Target, a STAS domain-containing protein from Gallaecimonas: MSLDIRWQSPELQLAGTLDRNTVPGLWQRRASFVGLKTLAVNGLDKVDTAGLAVLLDLCERYPEVRVTGASERLKKLAELGDLEDILPIEHS

Starting binder, a nanobody (VHH): QVQLQESGGGLVQAGGSLRLSCAASGNTDIYFREGWYRQAPGKEREFVASIILVKYRKYADSVKGRFTISRDNAKNTVYLQMNSLKPEDTAVYYCAVIDLKVNLEPKPRDYWGQGTQVTVSS

This is the structural model for those sequences.
């Protein structure tokens, strides 16, 4: 339903739903996260194709970023799409 | 539901080129993965090339540098340009897509075309 975006440099926290309806809000701010090093996604309940595309765009834009808190579903999607080299998920 | 129609197959001499097309119809914004697979007689179906999220291209090692996957968003059509063809490329080529509704389904749904024959003579 909604997406919560919390930027506390160098960490960007995303919570809620990241889908075609909520992506525009994140997309419009994509260049504003100067110094981004941690993309925390443990709060994401839902991610669709549009949501995954914007996550990948952020990771390409900020190449030192690490993705933390990825759900098993998000990890499976990255594997299914052969996207591990583009989506830098930290494994624990 | 998604329907896929392949075309462009045929007989070609080694070293030649062919361009396969896969026209998709269906009610979806974008597919998670669109790809080409092939199956030679008596062998398992194998991956050839894919586009993930309309942007990220992947290729089997055996076709890298010779084949190029692309799409036309306006026509909702995926292409496989096959250059420098070899007899070992002879196979039935299948178009396949994965439609992923991540927030609605636990498993991806895949759709397959009927296939188009490519025969490369020596």
């Amino acid at each position: 339903m909604s997406l919560d975006i919390r930027w506390q440099s160098p960490e960007l926290q995303l919570a809620g739903t990241l889908d075609r309806n909520t992506v525009p809000g994140l997309w419009q701010r994509r260049a504003s996260f100067v110094g981004l090093k941690t993309l925390a996604v443990n709060g994401l309940d839902k991610v669709d194709t549009a949501g995954l595309a914007v996550l990948l765009d952020l990771c390409e834009r900020y190449p030192e970023v690490r993705v933390t808190g990825a759900s098993e579903r998000l990890k499976k999607l990255a594997e299914l799409g052969d996207l591990e080299d583009i989506l830098p998920i930290e494994h624990s | 539901q998604v329907q896929l129609q392949e075309s462009g197959g045929g007989l070609v001499q080694a070293g030649g080129s062919l361009r396969l097309s896969c026209a998709a119809s269906g009610n979806t914004d974008i597919y998670f993965r669109e790809g080409w697979y092939r199956q030679a007689p008596g062998k398992e179906r194998e991956f050839v090339a894919s586009i993930i999220l309309v942007k990220y291209r992947k290729y089997a090692d055996s076709v890298k540098g010779r084949f190029t996957i692309s799409r036309d968003n306006a026509k909702n059509t995926v292409y496989l340009q096959m250059n420098s063809l070899k007899p070992e490329d002879t196979a039935v080529y299948y178009c396949a897509v994965i439609d992923l509704k991540v927030n609605l389904e636990p498993k991806p749904r895949d759709y397959w075309g009927q296939g188009t024959q490519v025969t490369v003579s020596s």

The site was largely helical, with target Leu52, Ala53, Leu56, Leu77, Leu80, Gly81 and Leu83 forming a nonpolar surface beside Thr49. Its charged residues included Arg20, Asp48, Glu60, Arg73, Asp82 and Asp85. Numbering runs sequentially along each chain and follows no antibody scheme. All structures and binding changes here are computational predictions, not observations.

## Round 1: L53F

L53F was predicted to weaken binding. Binder Leu53, in CDR2, had packed against target Thr49 and Leu52. The variant could not be placed reliably, so a poor fit of the larger ring is only an inference.

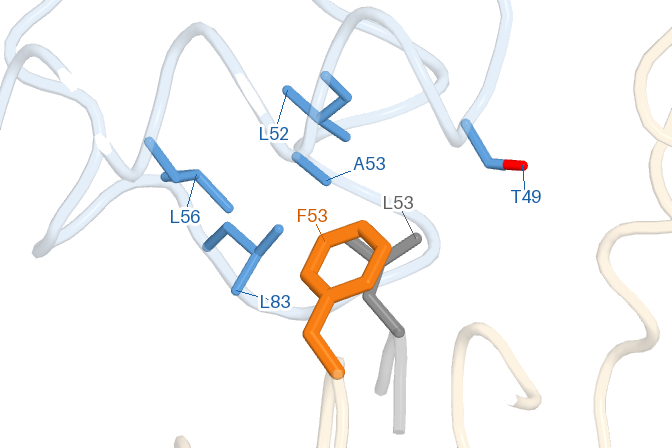
L53F near target Thr49, Leu52 and Ala53, with the old side chain gray, the new one orange and target residues blue. In every panel, a dashed line is a polar contact in that particular model; some don't hold up in repeat predictions, and the text doesn't count them.

## Round 2: F32R+I52R

F32R+I52R was computed to be unfavorable. Binder Phe32 (CDR1) had covered target Leu52, Leu77, Leu80 and Gly81, while binder Ile52 (CDR2) lay against Gly81 and Leu83. No dependable pose emerged. Burying charges on this nonpolar surface was probably costly, though neither replacement was tested alone.

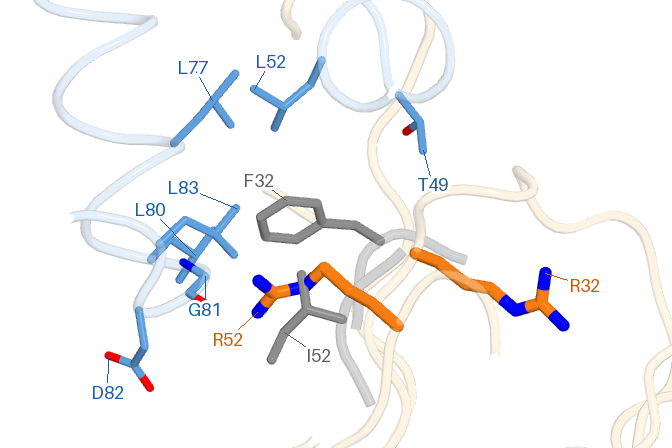
F32R+I52R laid onto the earlier design's pose, near target Leu52, Leu80, Gly81 and Leu83.

## Round 3: D29Q+K55L

D29Q+K55L weakened predicted binding. Binder Asp29 (CDR1) had formed a salt bridge with target Arg20, and binder Lys55 (CDR2) another with target Glu60. Both charges were removed at once and the pose became uncertain, leaving their separate roles unresolved.

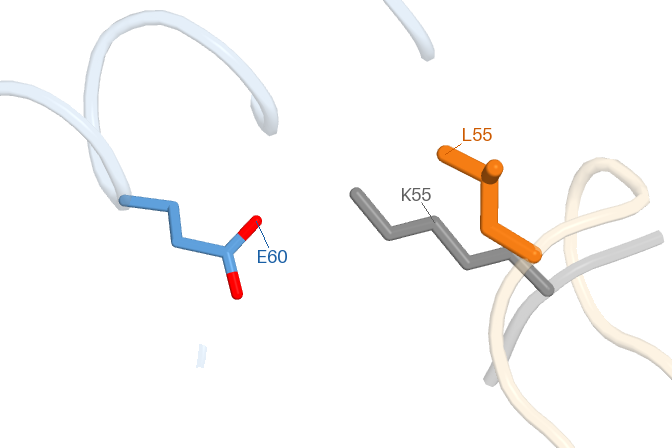
K55L beside target Glu60.

## Round 4: K58S

The replacement K58S was computed to be unfavorable. Binder Lys58, in CDR2, had packed against target Asp82, hydrogen-bonded to its backbone and paired with Asp85. No trustworthy pose was found, plausibly because serine lacks both the reach and the charge for this acidic loop.

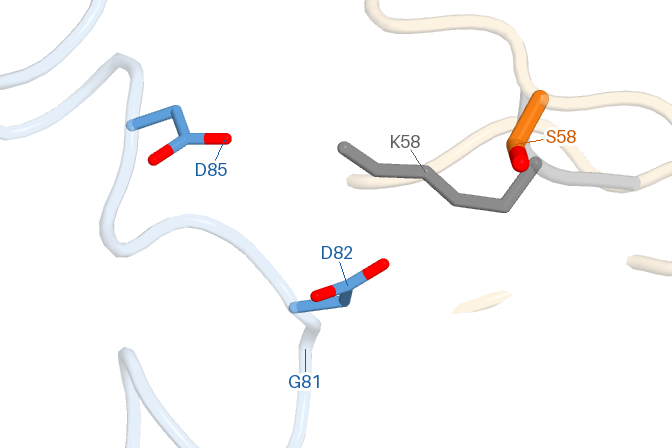
K58S beside target Gly81, Asp82 and Asp85.

## Round 5: I30N

I30N was predicted to strengthen binding and gave the new parent sequence. Binder Ile30 (CDR1) had packed on target Thr49, whereas asparagine only grazed Thr49 and Arg20. The benefit may have come from CDR3, where Ile98 gained target Leu80, Leu100 gained Thr49 and Asn103 made a backbone hydrogen bond to Arg73. Binder Asp29 lost its salt bridge, which therefore seemed dispensable.

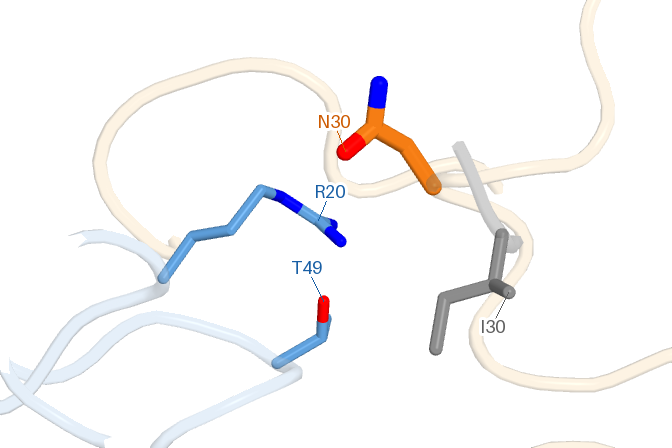
I30N near target Arg20 and Thr49.

## Round 6: F32V+L104Y

For F32V+L104Y, the computed effect was unfavorable. Binder Val32 kept target Leu52 and Leu77 but fell short of Leu80, Gly81 and Leu83. In CDR3, Leu104 had packed on target Val47, Asp48 and Leu77 and made a backbone hydrogen bond to Arg73; tyrosine held no lasting contact. Binder Tyr56 also lost target Glu60, and gains elsewhere apparently did not compensate.

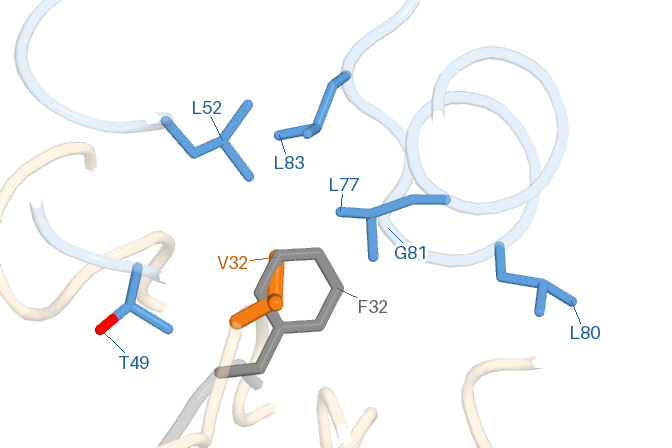
F32V among target Leu52, Leu77, Leu80, Gly81 and Leu83.

## Round 7: L53F

On the Asn30 parent sequence, L53F was predicted to weaken binding greatly. The binder's leucine had rested on target Thr49, Leu52 and Ala53. Phenylalanine again gave no reliable pose, suggesting that this helix face suited leucine's shape better.

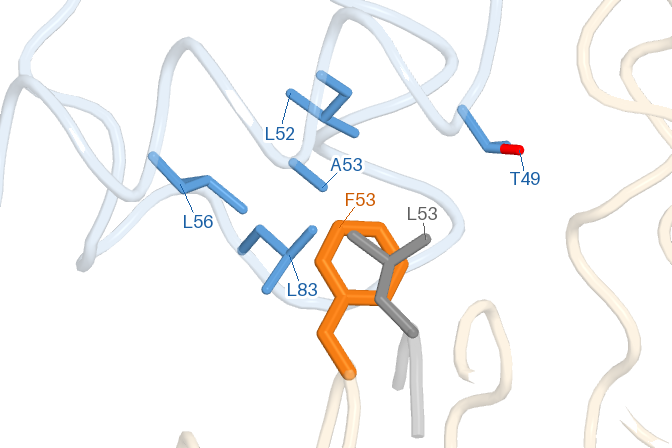
L53F beside target Thr49, Leu52 and Ala53.

## Round 8: L100I+L104P

L100I+L104P was computed to be favorable, and both replacements were carried forward. Binder position 100 shifted from target Thr49 to Leu77 and Leu80, while binder Phe32 picked up Thr49. Pro104 gave up the leucine's packing but kept the backbone hydrogen bond to target Arg73, on which binder Pro106 now packed. Some contacts were lost, including that of binder Ile98 with Leu80. Proline may have stiffened CDR3, but neither replacement can be credited alone.

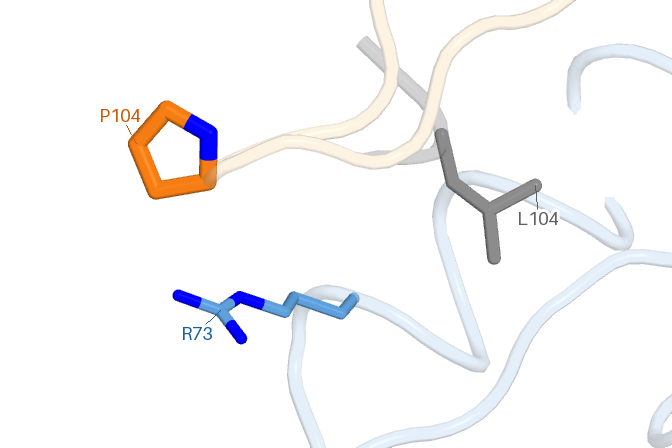
L104P near target Arg73, with the old binder laid onto the new pose.

## Round 9: Y56L

Predicted binding was much weaker with Y56L. Binder Tyr56, in CDR2, had packed on target Leu56, Glu60, Leu83 and Ile86 and hydrogen-bonded to Glu60. The variant's pose was uncertain. Tyrosine probably suited this boundary between nonpolar and acidic surface by offering both a ring and a hydroxyl.

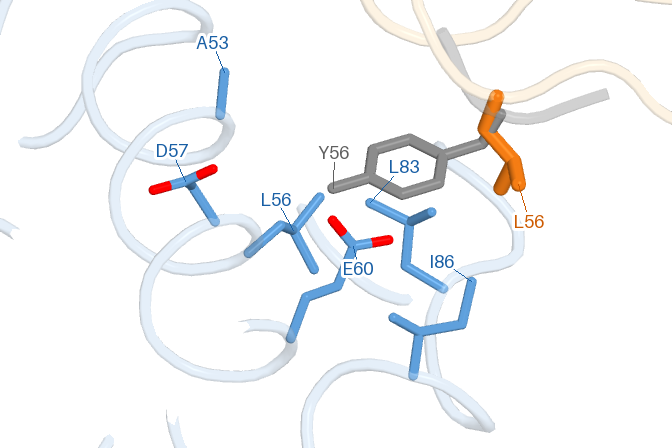
Y56L among target Leu56, Glu60, Leu83 and Ile86.

## Round 10: R33K+L53V

R33K+L53V was computed to be strongly unfavorable. Binder position 33 (CDR1) touched target Leu80 and Asp82 only lightly, before and after. Val53 merely brushed the helix where Leu53 had packed on target Thr49, Leu52 and Ala53. Binder Tyr56 lost target Leu83, and Pro104 lost its hydrogen bond to Arg73. Valine may have been too short, although its effect was not isolated.

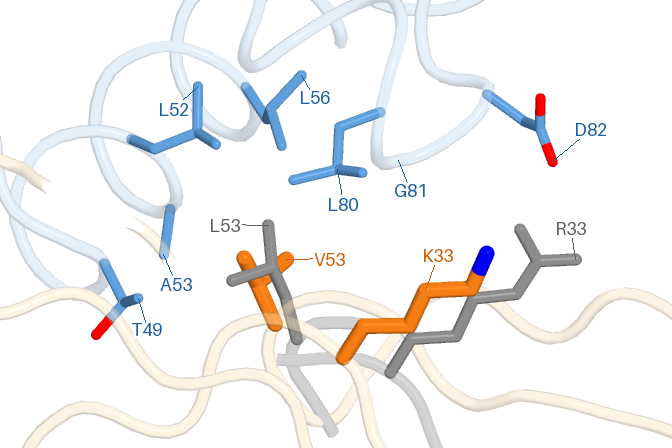
R33K+L53V near target Thr49, Leu52, Ala53, Leu80 and Asp82.

## Round 11: L53F

With Ile100 and Pro104 in place, L53F was predicted to weaken binding sharply. The ring kept the leucine's contacts and added target Leu56. However, binder Tyr56 lost its packing on target Glu60 and Leu83, and binder Ile52 lost Gly81. The extra bulk seemed to unsettle its CDR2 neighbors.

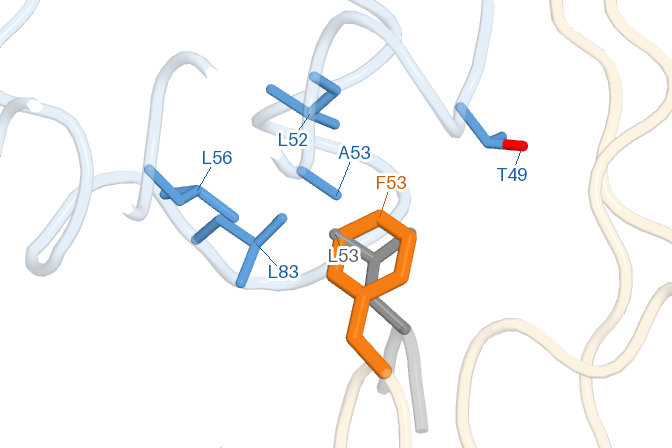
L53F against target Leu52, Ala53, Leu56 and Leu83.

## Round 12: K58D

K58D came out as highly unfavorable in the computation. Binder Lys58 had bonded to the backbone of target Asp82 and paired with Asp85, and the variant had no dependable pose. Like serine, aspartate is short and lacks a positive charge; it probably also repelled the acidic loop.

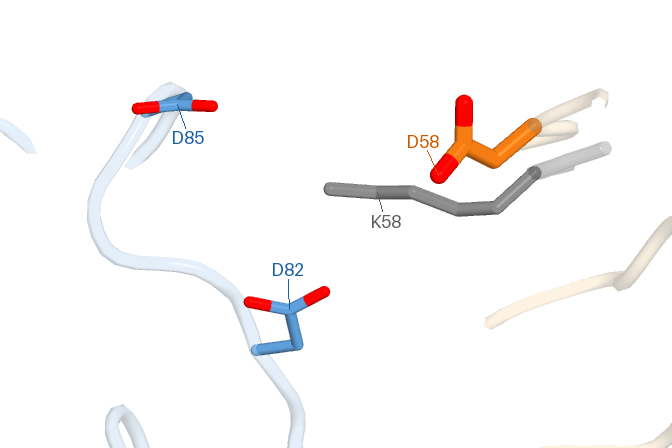
K58D beside target Asp82 and Asp85.

## Round 13: P106I

P106I strengthened predicted binding and entered the parent sequence. Both residues at this binder CDR3 position packed on target Arg73, Lys76 and Leu77, so the contacts did not explain the gain. Isoleucine may have fitted more closely or freed the loop's backbone.

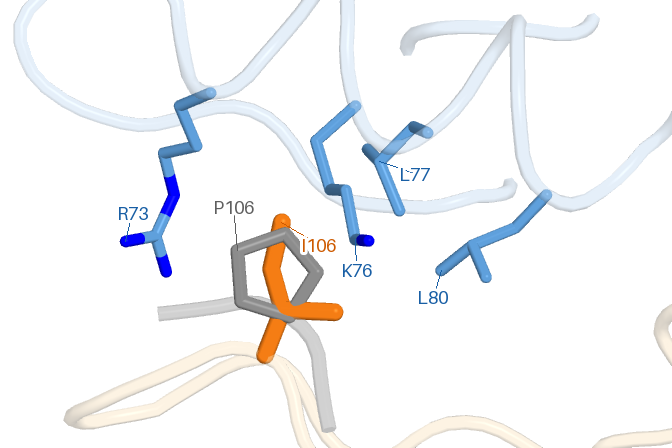
P106I against target Arg73, Lys76 and Leu77.

## Round 14: F32V

F32V alone was predicted to weaken binding substantially. Binder Phe32 had spanned target Thr49, Leu52, Leu80 and Gly81, but valine only skimmed Thr49. Binder Ile52 lost target Gly81 and Ile106 lost Leu77, despite new contacts from Arg33 and Lys58 to target Asp82. A large nonpolar side chain appeared necessary here.

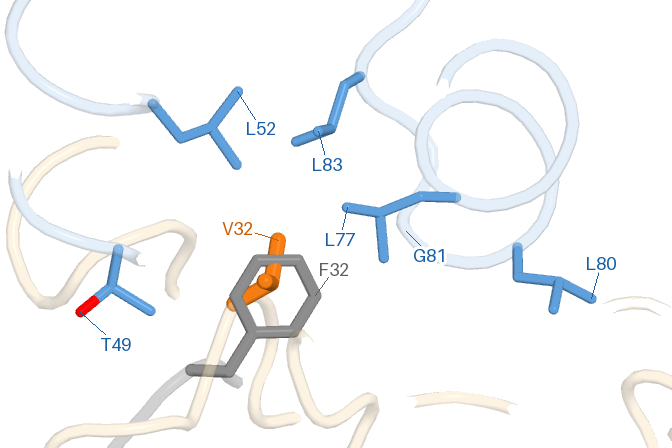
F32V among target Thr49, Leu52, Leu80 and Gly81.

## Round 15: L53F

On the Ile106 parent sequence, L53F was computed to be very unfavorable. The ring reached beyond the leucine's contacts to target Leu56 and Leu83, while binder Tyr56 again lost its packing on Glu60 and Leu83. The two rings probably competed for the same surface.

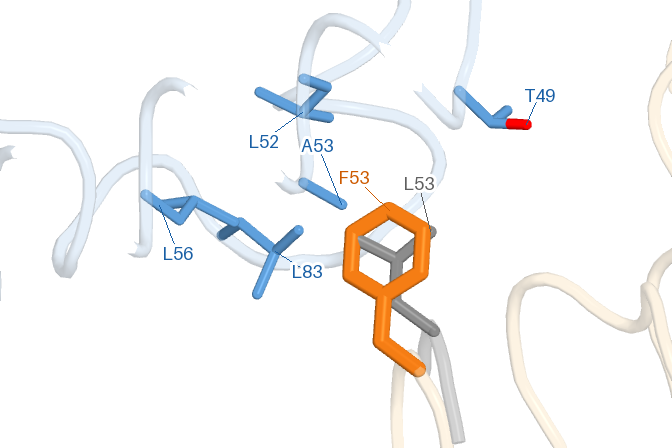
L53F against target Thr49, Leu52, Leu56 and Leu83.

## Round 16: L53F+Y56R

A large loss of binding was predicted for L53F+Y56R. It replaced both the binder leucine on target Thr49, Leu52 and Ala53 and the tyrosine reaching Glu60, and no reliable pose resulted. Arginine could in principle pair with Glu60, but it did not rescue Phe53.

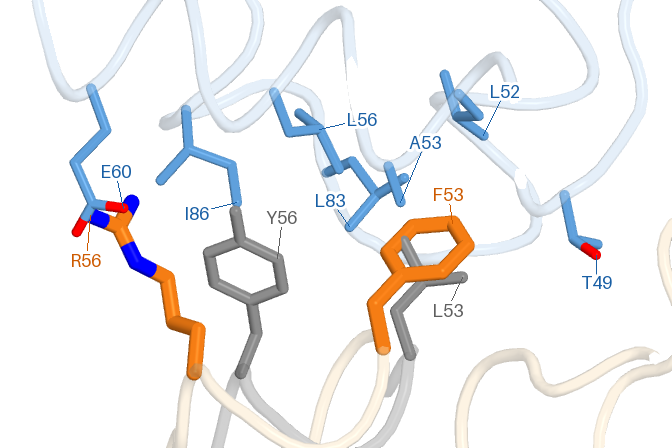
L53F+Y56R near target Leu52, Leu56, Glu60 and Ile86.

## Round 17: L53Y+I106D

L53Y+I106D was computed to be markedly unfavorable. It put another ring at binder position 53 and a charge where Ile106 had packed on target Arg73, Lys76 and Leu77. The pose was uncertain, and either replacement could have been responsible.

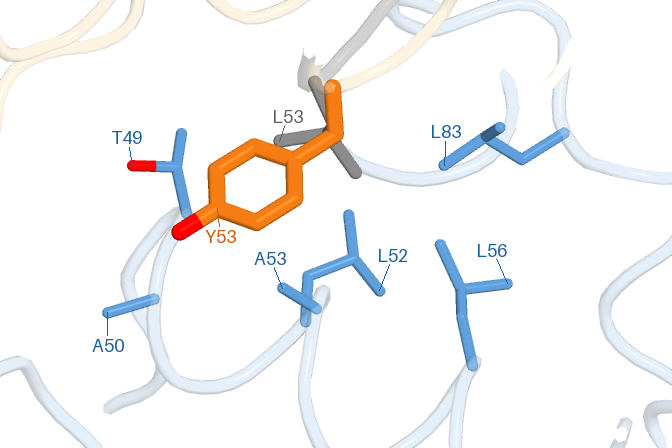
L53Y near target Thr49, Leu52, Ala53 and Leu56.

## Round 18: K101P+V102D

K101P+V102D was predicted to strengthen binding, and both CDR3 replacements were kept. Binder Lys101 had made no stable contact, and proline just touched target Arg73. Binder Val102 had packed on target Asp48 and made a backbone hydrogen bond to Arg73. Asp102 instead packed on Arg20 and formed a salt bridge with it, though close to the like-charged Asp48. Nearby packing shifted, with binder Ile100 trading target Leu80 for Thr49. The new bridge is a plausible cause, but the proline may also have contributed.

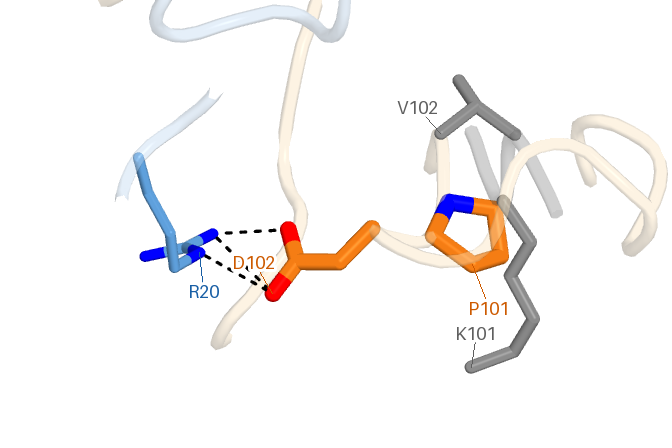
K101P+V102D near target Arg20, with the old binder laid onto the new pose.

## The final design and what the target favors

The best design carried I30N+L100I+K101P+V102D+L104P+P106I. It was predicted to bind far more strongly than the start, with a confidently modelled interface.

Final sequence: QVQLQESGGGLVQAGGSLRLSCAASGNTDNYFREGWYRQAPGKEREFVASIILVKYRKYADSVKGRFTISRDNAKNTVYLQMNSLKPEDTAVYYCAVIDIPDNPEIKPRDYWGQGTQVTVSS

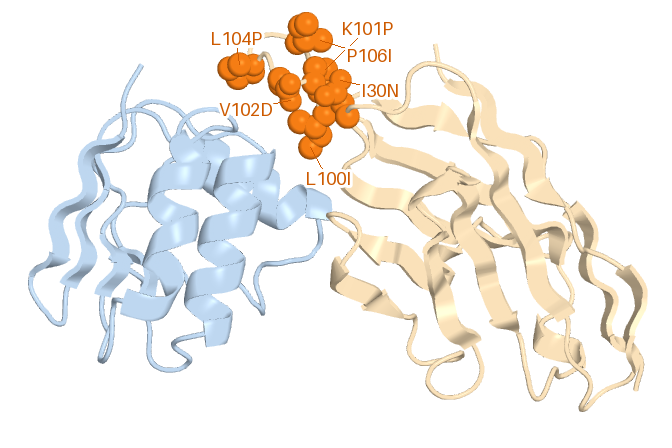
The final complex, with the target pale blue, the binder pale orange and side chains that differ from the start as orange spheres.

The predictions favored keeping the binder's nonpolar core: a large ring at position 32 over target Leu52, Leu80 and Gly81, isoleucine at 52 against Gly81 and Leu83, and leucine at 53 on Leu52 and Ala53. Toward the acidic edge, they favored binder Tyr56 for both packing and a hydrogen bond to target Glu60, and a long, positive Lys58 for Asp82 and Asp85. Binder Lys55 and Arg33 also held polar contacts, but were never changed alone.

The predicted gains came from binder position 30, which did better as asparagine, and from CDR3. There, isoleucine was favored at 106. Paired replacements supported Ile100 against target Thr49 and Leu77, prolines at 101 and 104 near Arg73, and Asp102 facing Arg20.

The predictions argued against shrinking binder Phe32, charging the nonpolar core, replacing Tyr56 or removing the positive charge at 58. They most consistently disfavored an aromatic ring at 53, even when it touched more of the target.